Researcher: The target is translation initiation factor IF-1 from an unclassified Helicobacter, possibly just one domain of it: MAKDRREDRENKKKKVKDDVIEIYGKVVEVLPNATFRVGLENDYIVLCHIAGKLRMHYIRILTGDIVKIELTPYSIDKGRITLRYKAEDIQKEPELIEIQKKLDEKYK

The starting nanobody, numbered sequentially rather than by an antibody scheme, is: QVQLVESGGGLVQAGGSLRLSCAASGRTSSILYLGWFRQAQGKEREFVATIIWRINYAYYTNSVKGRFTISRDDATNTVYLQMNSLKPEDTAIYYCAAIDPSAADYNIKNEDNWYWGQGTQVTVSS

A model of the two together, with the target as the first chain:
Amino acid sequence: MAKDRREDRENKKKKVKDDVIEIYGKVVEVLPNATFRVGLENDYIVLCHIAGKLRMHYIRILTGDIVKIELTPYSIDKGRITLRYKAEDIQKEPELIEIQKKLDEKYK
Amino acid sequence: QVQLVESGGGLVQAGGSLRLSCAASGRTSSILYLGWFRQAQGKEREFVATIIWRINYAYYTNSVKGRFTISRDDATNTVYLQMNSLKPEDTAIYYCAAIDPSAADYNIKNEDNWYWGQGTQVTVSS
């Protein structure tokens, strides 16, 4: 009873955090007011804003950066940048190396 | 409002391939996500893949990346799941599923957000 309820709450919290669709992209243009055009692997360009968490940590986002975005629930053609990858983090992950290579070839 | 009919399930040997189809009908113009879940016996239903409809972007769970490909045919309102390099662990009932704007949120793991097909059995023998 108590174990099941605790496990159920932890699963719900985990589902909420892990259940959003997150997409990799490359910043192709920096715009005013902390907004950015982010290019995806399928040639689609999403208008994004920086997440408050990154802004609070003074994360600068520049053209060419590899980022992770969430799509907004009200407009799928607008996104939110939640993570900027450093070159050292990309080099640790074979999947990210391949993604960066694909995005670099597509967006110069 | 949206009706989903799966087909293409069956028995296949490990290393083989299957192609699942899901024909959507009804109010298909409002679909936001259309994709696939699976449920192995005694396990929770798990997300496999979806197309984010408006941007035609394919999104996969990690365990199937590189082996499965989801695609769509707008002329027939059909999505396909091409499953290659099948493993016994892929044995499950595969469900087509859709989200439209009436969902409470767009959380892909919240089963209450999805319209469900009846499922099609995929069995991968060793």
């Amino acid at each position: 009873m108590a174990k099941d309820r605790r496990e159920d709450r932890e699963n719900k919290k985990k589902k909420v955090k892990d259940d959003v669709i997150e997409i990799y992209g490359k910043v192709v243009e920096v715009l005013p007011n902390a907004t950015f055009r982010v290019g995806l692997e399928n040639d689609y360009i999403v208008l994004c804003h920086i997440a408050g968490k990154l802004r609070m940590h003074y994360i600068r986002i520049l053209t060419g950066d590899i980022v992770k975005i969430e799509l907004t629930p009200y407009s799928i053609d607008k996104g939110r940048i939640t993570l900027r990858y450093k070159a050292e983090d990309i080099q640790k992950e074979p999947e990210l190396i391949e993604i960066q290579k694909k995005l670099d070839e597509k967006y110069k | 409002q949206v009706q989903l009919v799966e087909s293409g399930g069956g028995l296949v040997q490990a290393g083989g391939s299957l192609r699942l189809s899901c024909a959507a009908s009804g109010r298909t113009s409002s679909i936001l996500y259309l994709g696939w879940f699976r449920q192995a016996q005694g396990k929770e239903r798990e997300f496999v893949a979806t197309i984010i409809w408006r941007i035609n972007y394919a999104y996969y769970t990690n365990s199937v990346k590189g082996r499965f490909t989801i695609s769509r045919d707008d002329a027939t309102n059909t999505v396909y799941l091409q499953m290659n390099s099948l493993k016994p662990e892929d044995t499950a009932i595969y469900y087509c599923a859709a989200i439209d704007p009436s969902a409470a949120d767009y959380n892909i793991k919240n089963e209450d957000n999805w319209y469900w097909g009846q499922g099609t059995q995929v069995t991968v023998s060793s």

How does it sit?

Modeller: Nothing here is measured in a lab; structures are predicted, and each effect is judged by a computed score. The binder's Y33, I52, Y59 and I108 gather around target I21. CDR2 also covers target I23, L40, N42, Y44 and I76, while CDR3 meets target D19 and P73. Framework K65 forms a salt bridge with target E95.

Researcher: What about Y to K at position 106 with K to Y at 109?

Modeller: The design ranks lower than the start. In CDR3, Y106 rests on target P73 and K109 grazes target D18. Losing ring packing or a positive charge near an acid could matter, but no reliable pose emerges to show which.

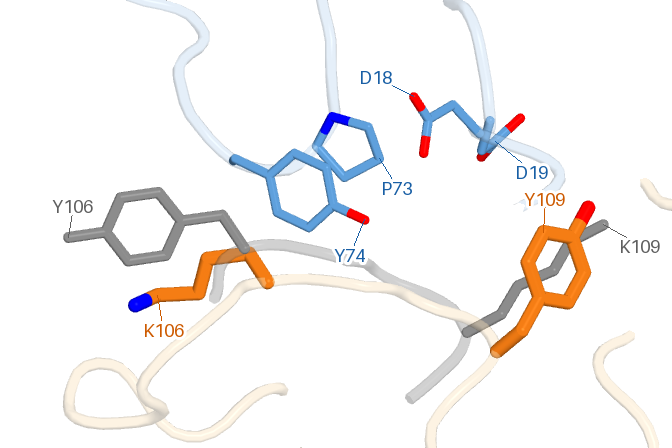
Y106K and K109Y near target D18, D19, P73 and Y74, with old side chains gray, new ones orange and target residues blue. These views use one predicted model apiece and draw its polar contacts as dashes; some don't hold up in repeat predictions, and the text doesn't count them.

Researcher: And L to V at position 32 with I to Y at 55?

Modeller: It is predicted to bind worse. Binder L32 has no stable contact, while I55 lies against target Y44 and hydrogen-bonds to target N42 through its backbone. Tyrosine may be too bulky there, though the new placement is uncertain.

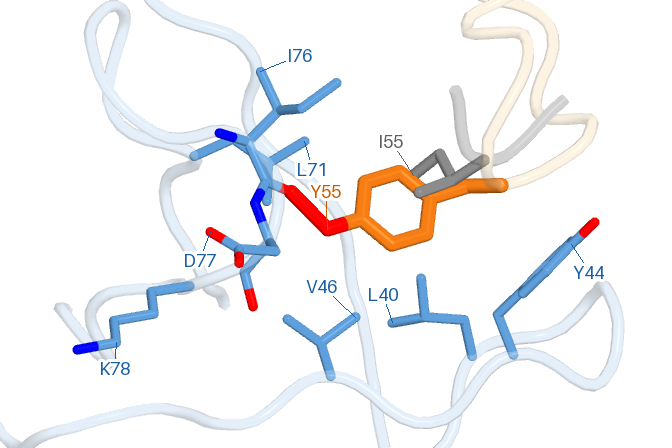
I55Y near target Y44, V46, L71 and I76.

Researcher: I to S at position 55 with I to M at 108?

Modeller: The ranking is about level, so the start remains the parent. The binder docks differently: S55 loses steady contact, and M108 trades target D19 and I21 for packing and a backbone hydrogen bond with target Y74. That says little about serine in the original pose.

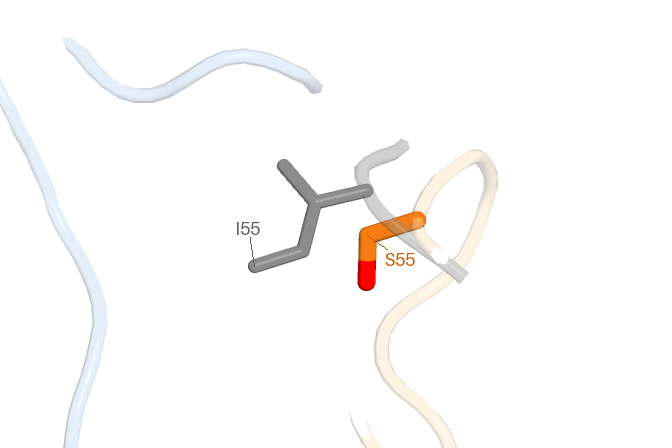
I55S, with the old binder laid onto the new pose and no target residue close enough to draw.

Researcher: How does Y to F at both positions 59 and 106 fare?

Modeller: It is predicted to bind far more weakly, with no dependable pose. The tyrosines lie against target I21 and P73 respectively. Phenylalanine removes only their hydroxyls, so those packing contacts don't explain the drop.

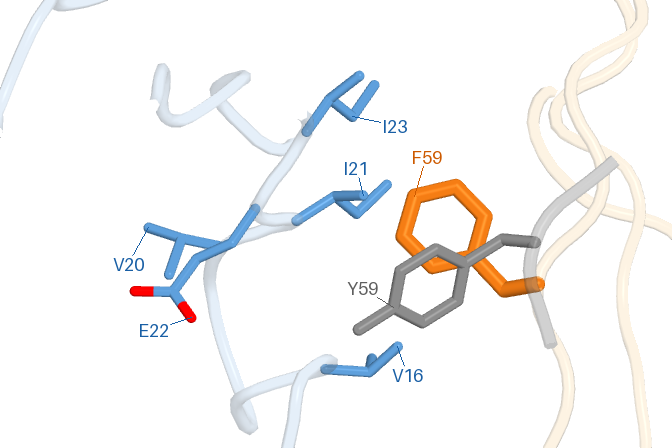
Y59F near target V20, I21, E22 and I23.

Researcher: I to M at position 55 with N to R at 107?

Modeller: This is expected to enhance affinity and becomes the parent. M55 keeps the target N42 and Y44 contacts and reaches target L71, perhaps because it is longer and unbranched. R107 only brushes target D19 and P73, where asparagine packed on D19. The pose also shifts: binder L32 and Y33 meet target I76, and binder R54 leaves it for a salt bridge with target D77. Neither substitution can take sole credit.

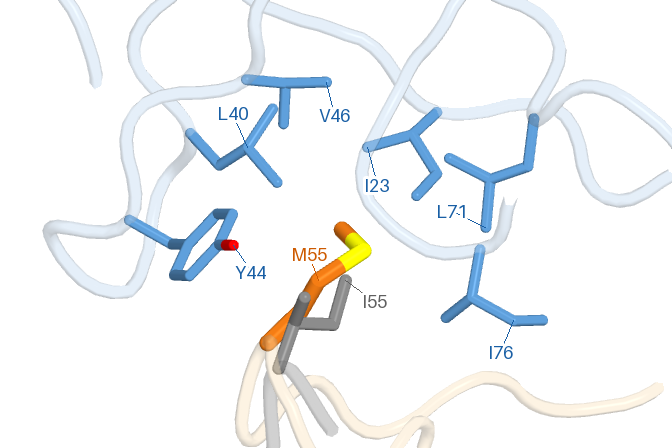
I55M near target L40, Y44, V46 and L71.

Researcher: Y to L at position 106 with R to N at 107?

Modeller: It ranks far below the parent and has no trustworthy pose. Binder Y106 now spans target P73, Y74 and I76, which leucine probably covers poorly, though the lost arginine may also count.

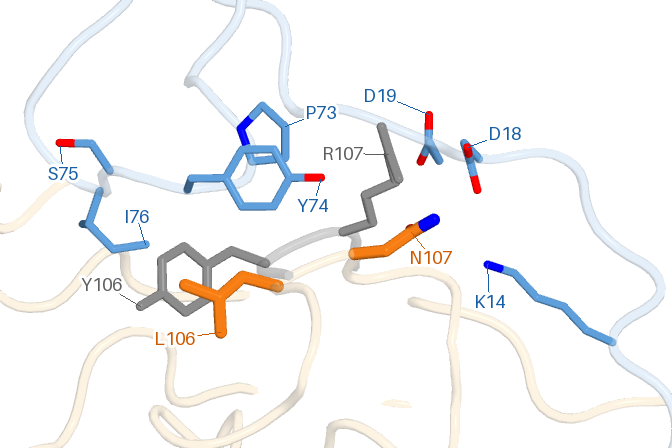
Y106L and R107N laid onto the parent's pose, near target D19, P73, Y74 and I76.

Researcher: Y to F at position 57 with P to A at 101?

Modeller: Predicted binding is essentially unchanged, and the parent stays. F57 keeps target I23 and L40 and adds N42, while position 101 makes no steady contact either way. Binder D105 and R107 gain contacts with target Y74, without evident benefit.

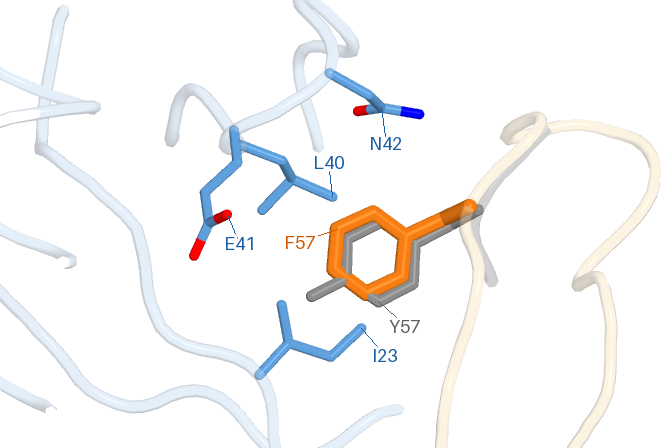
Y57F beside target I23, L40, E41 and N42.

Researcher: L to V at position 32, Y to F at 57 and A to E at 104?

Modeller: That design is superior by the score, and all three carry forward. V32 still touches target I76, F57 again adds target N42, and E104, like alanine, only skims target Y74. Binder R54 regains target I76, Y106 reaches target S75, and R107 hydrogen-bonds to target Y74. The loops may settle better, but no substitution is isolated.

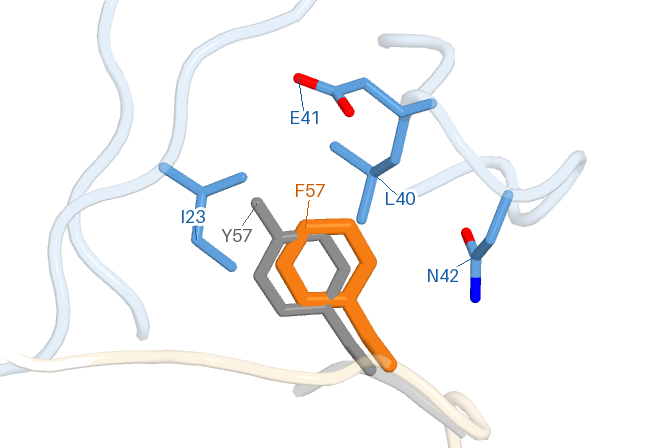
Y57F with target I23, L40, E41 and N42.

Researcher: M to Y at position 55, R to N at 107 and I to L at 108?

Modeller: This is predicted to bind much worse, without a credible pose. In the parent, M55 fits against target Y44, V46 and L71, R107 touches target V16, D19, P73 and Y74, and I108 holds target D19 and I21. Disturbing both loops leaves the cause unclear.

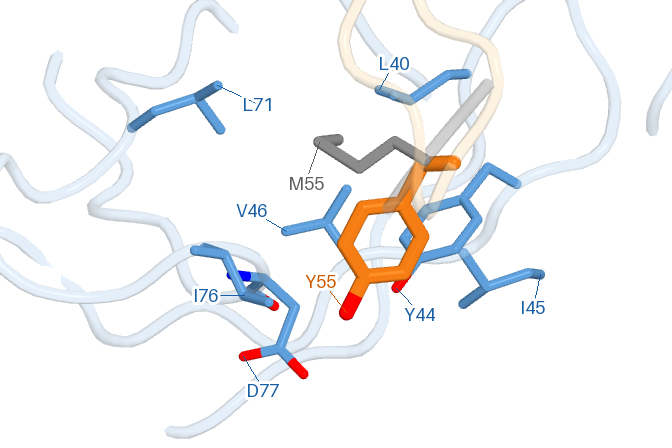
M55Y laid onto the parent's pose, near target Y44, V46 and L71.

Researcher: M to Y at position 55 with N to Y at 56?

Modeller: It is far inferior by the score. Both parent residues make backbone hydrogen bonds to target N42. Two adjacent rings might distort that turn, but the model cannot place the binder reliably.

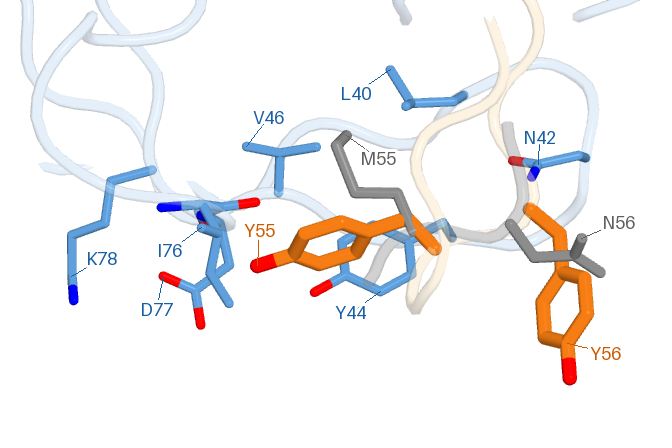
M55Y and N56Y laid onto the parent's pose, near target N42, Y44 and V46.

Researcher: R to L at position 54 with F to S at 57?

Modeller: These are expected to reduce affinity sharply, and the pose becomes uncertain. Leucine cannot form the salt bridge to target D77, and serine is small and polar for covering target I23 and L40. Either loss could contribute.

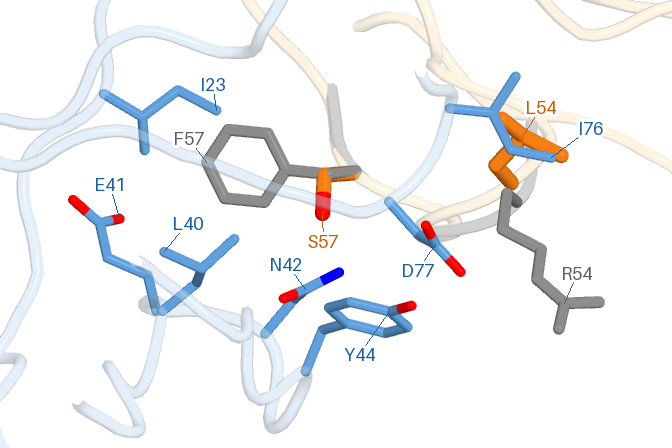
R54L and F57S laid onto the parent's pose, near target I23, L40, I76 and D77.

Researcher: M to Y at position 55, P to A at 101 and R to N at 107?

Modeller: It ranks much lower, with no settled pose. Binder P101 has no steady contact to lose, so suspicion falls on the ring beside target Y44 and on asparagine's shorter reach toward target Y74.

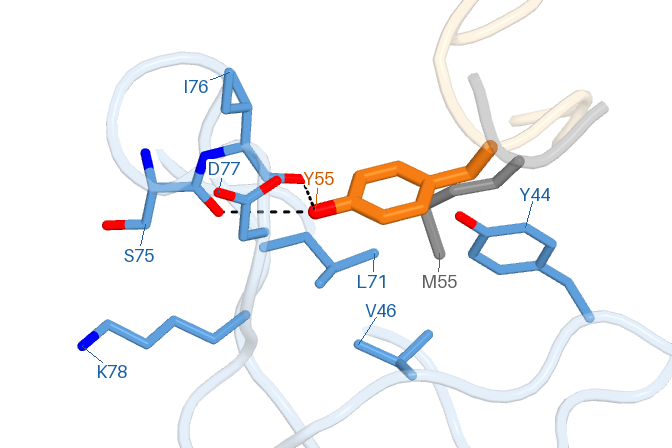
M55Y near target Y44, V46, L71 and I76.

Researcher: And just M to Y at position 55 with P to A at 101?

Modeller: This is predicted to bind worse than the parent, though less drastically than the previous design. They differ only at position 107, which supports arginine there. Y55 retains methionine's contacts, adds target L40 and I76, and hydrogen-bonds to the backbone of target I76 and D77. Binder N56 gains target Y44, F57 loses target N42, and A101 stays clear. Extra contacts evidently don't guarantee a better fit.

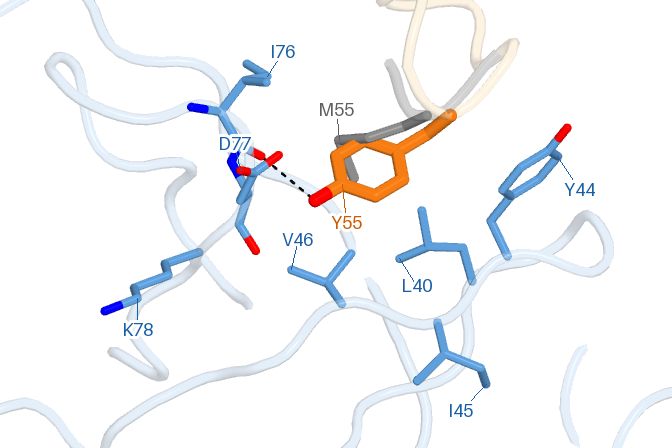
M55Y among target L40, Y44, V46, I76 and D77.

Researcher: Y to F at position 33 with F to D at 57?

Modeller: The design is predicted to bind far more weakly. It docks differently, with binder residue 33 moving from target I21 to Y44, L71 and I76, and D57 making no lasting contact. A charge plausibly suits nonpolar target I23 and L40 poorly.

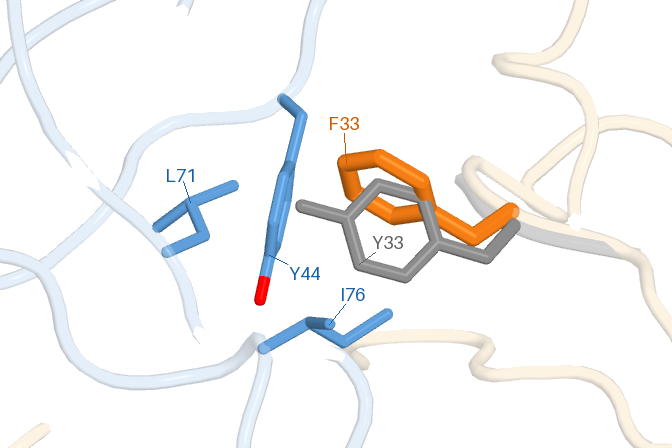
Y33F near target Y44, L71 and I76, with the old binder laid onto the new pose.

Researcher: R to I at position 54 with M to I at 55?

Modeller: It ranks lower. I54 keeps target I76 but loses the salt bridge, and I55 touches target D77 while giving up V46 and L71. Binder I52 gains target I76, but Y106 loses target S75 and R107 its bond to target Y74. Both charge and reach may matter.

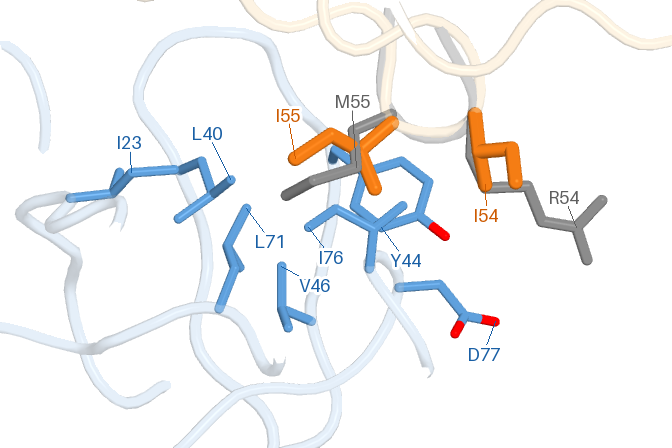
R54I and M55I near target Y44, V46, L71, I76 and D77.

Researcher: P to A at position 101 with I to L at 108?

Modeller: This is predicted to bind more tightly and becomes the parent. L108 preserves the backbone bond to target D19 and the packing on I21, and now packs on D19 too. Binder R107 gains a salt bridge with that aspartate. Leucine's different branching may help, though A101 could reshape the loop without touching the target.

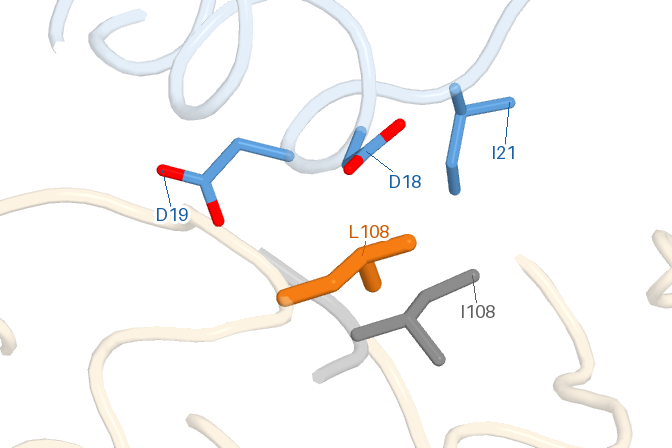
I108L beside target D18, D19 and I21.

Researcher: M to I at position 55 with R to N at 107?

Modeller: Restoring those starting residues is expected to reduce affinity. I55 keeps target N42 and Y44 but loses V46, L71 and D77. N107 still touches target D19, without the salt bridge or the target P73 and Y74 contacts. The longer side chains seem to suit this surface better.

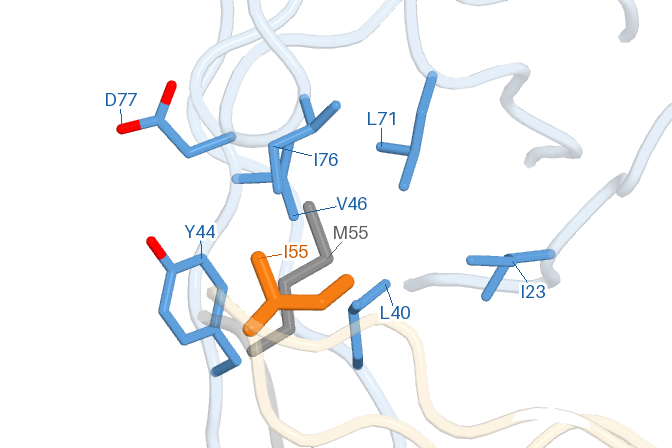
M55I near target Y44, V46, L71 and D77.

Researcher: I to F at position 52 with M to S at 55?

Modeller: It ranks far lower, lacking a convincing pose. Phenylalanine may crowd the spot where binder I52 meets target I21 and L71, and serine probably leaves methionine's hydrophobic patch uncovered.

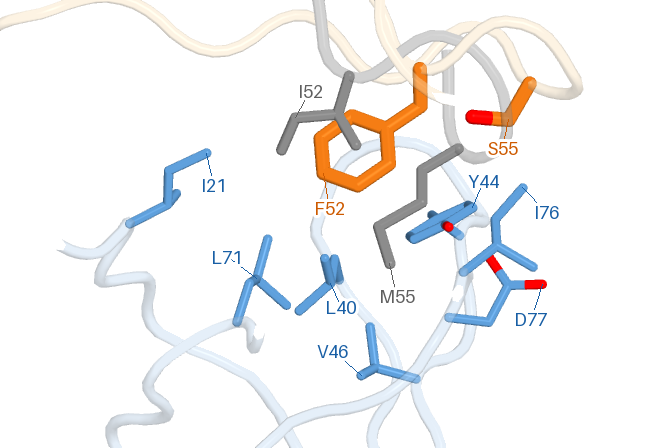
I52F and M55S near target I21, Y44, V46 and L71.

Researcher: Which design is best overall?

Modeller: The one carrying V32, M55, F57, A101, E104, R107 and L108. It ranks far above the start, with a confidently predicted interface: QVQLVESGGGLVQAGGSLRLSCAASGRTSSIVYLGWFRQAQGKEREFVATIIWRMNFAYYTNSVKGRFTISRDDATNTVYLQMNSLKPEDTAIYYCAAIDASAEDYRLKNEDNWYWGQGTQVTVSS

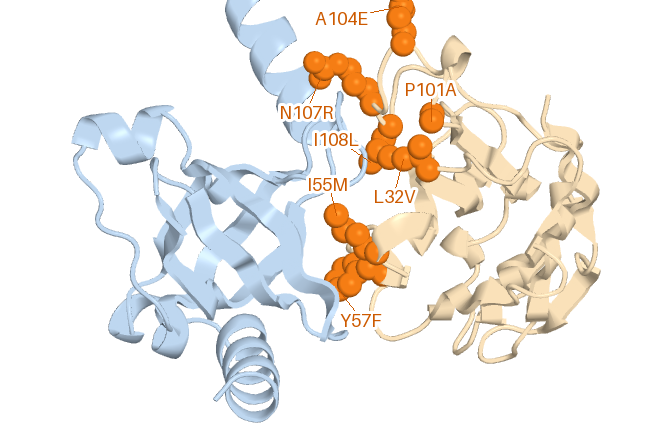
The final complex, with the target pale blue, the binder pale orange and side chains that differ from the start as orange spheres.

Researcher: What does this target want from a binder?

Modeller: The predictions favor hydrophobic packing flanked by charge pairs. Binder Y33, I52, Y59 and L108 surround target I21. Position 55 suits flexible, nonpolar methionine against target Y44, V46 and L71, and 57 an aromatic ring over target I23 and L40. Binder Y106 covers target P73 through I76, while R54, R107 and K109 pair with target D77, D19 and D18 respectively. Backbone bonds to target N42, D19 and P73 anchor the loops.

Since substitutions come in groups, the cautions are inferences: avoid tyrosine at 55, small polar or acidic residues at 57, replacing Y106, and removing the arginines at 54 and 107.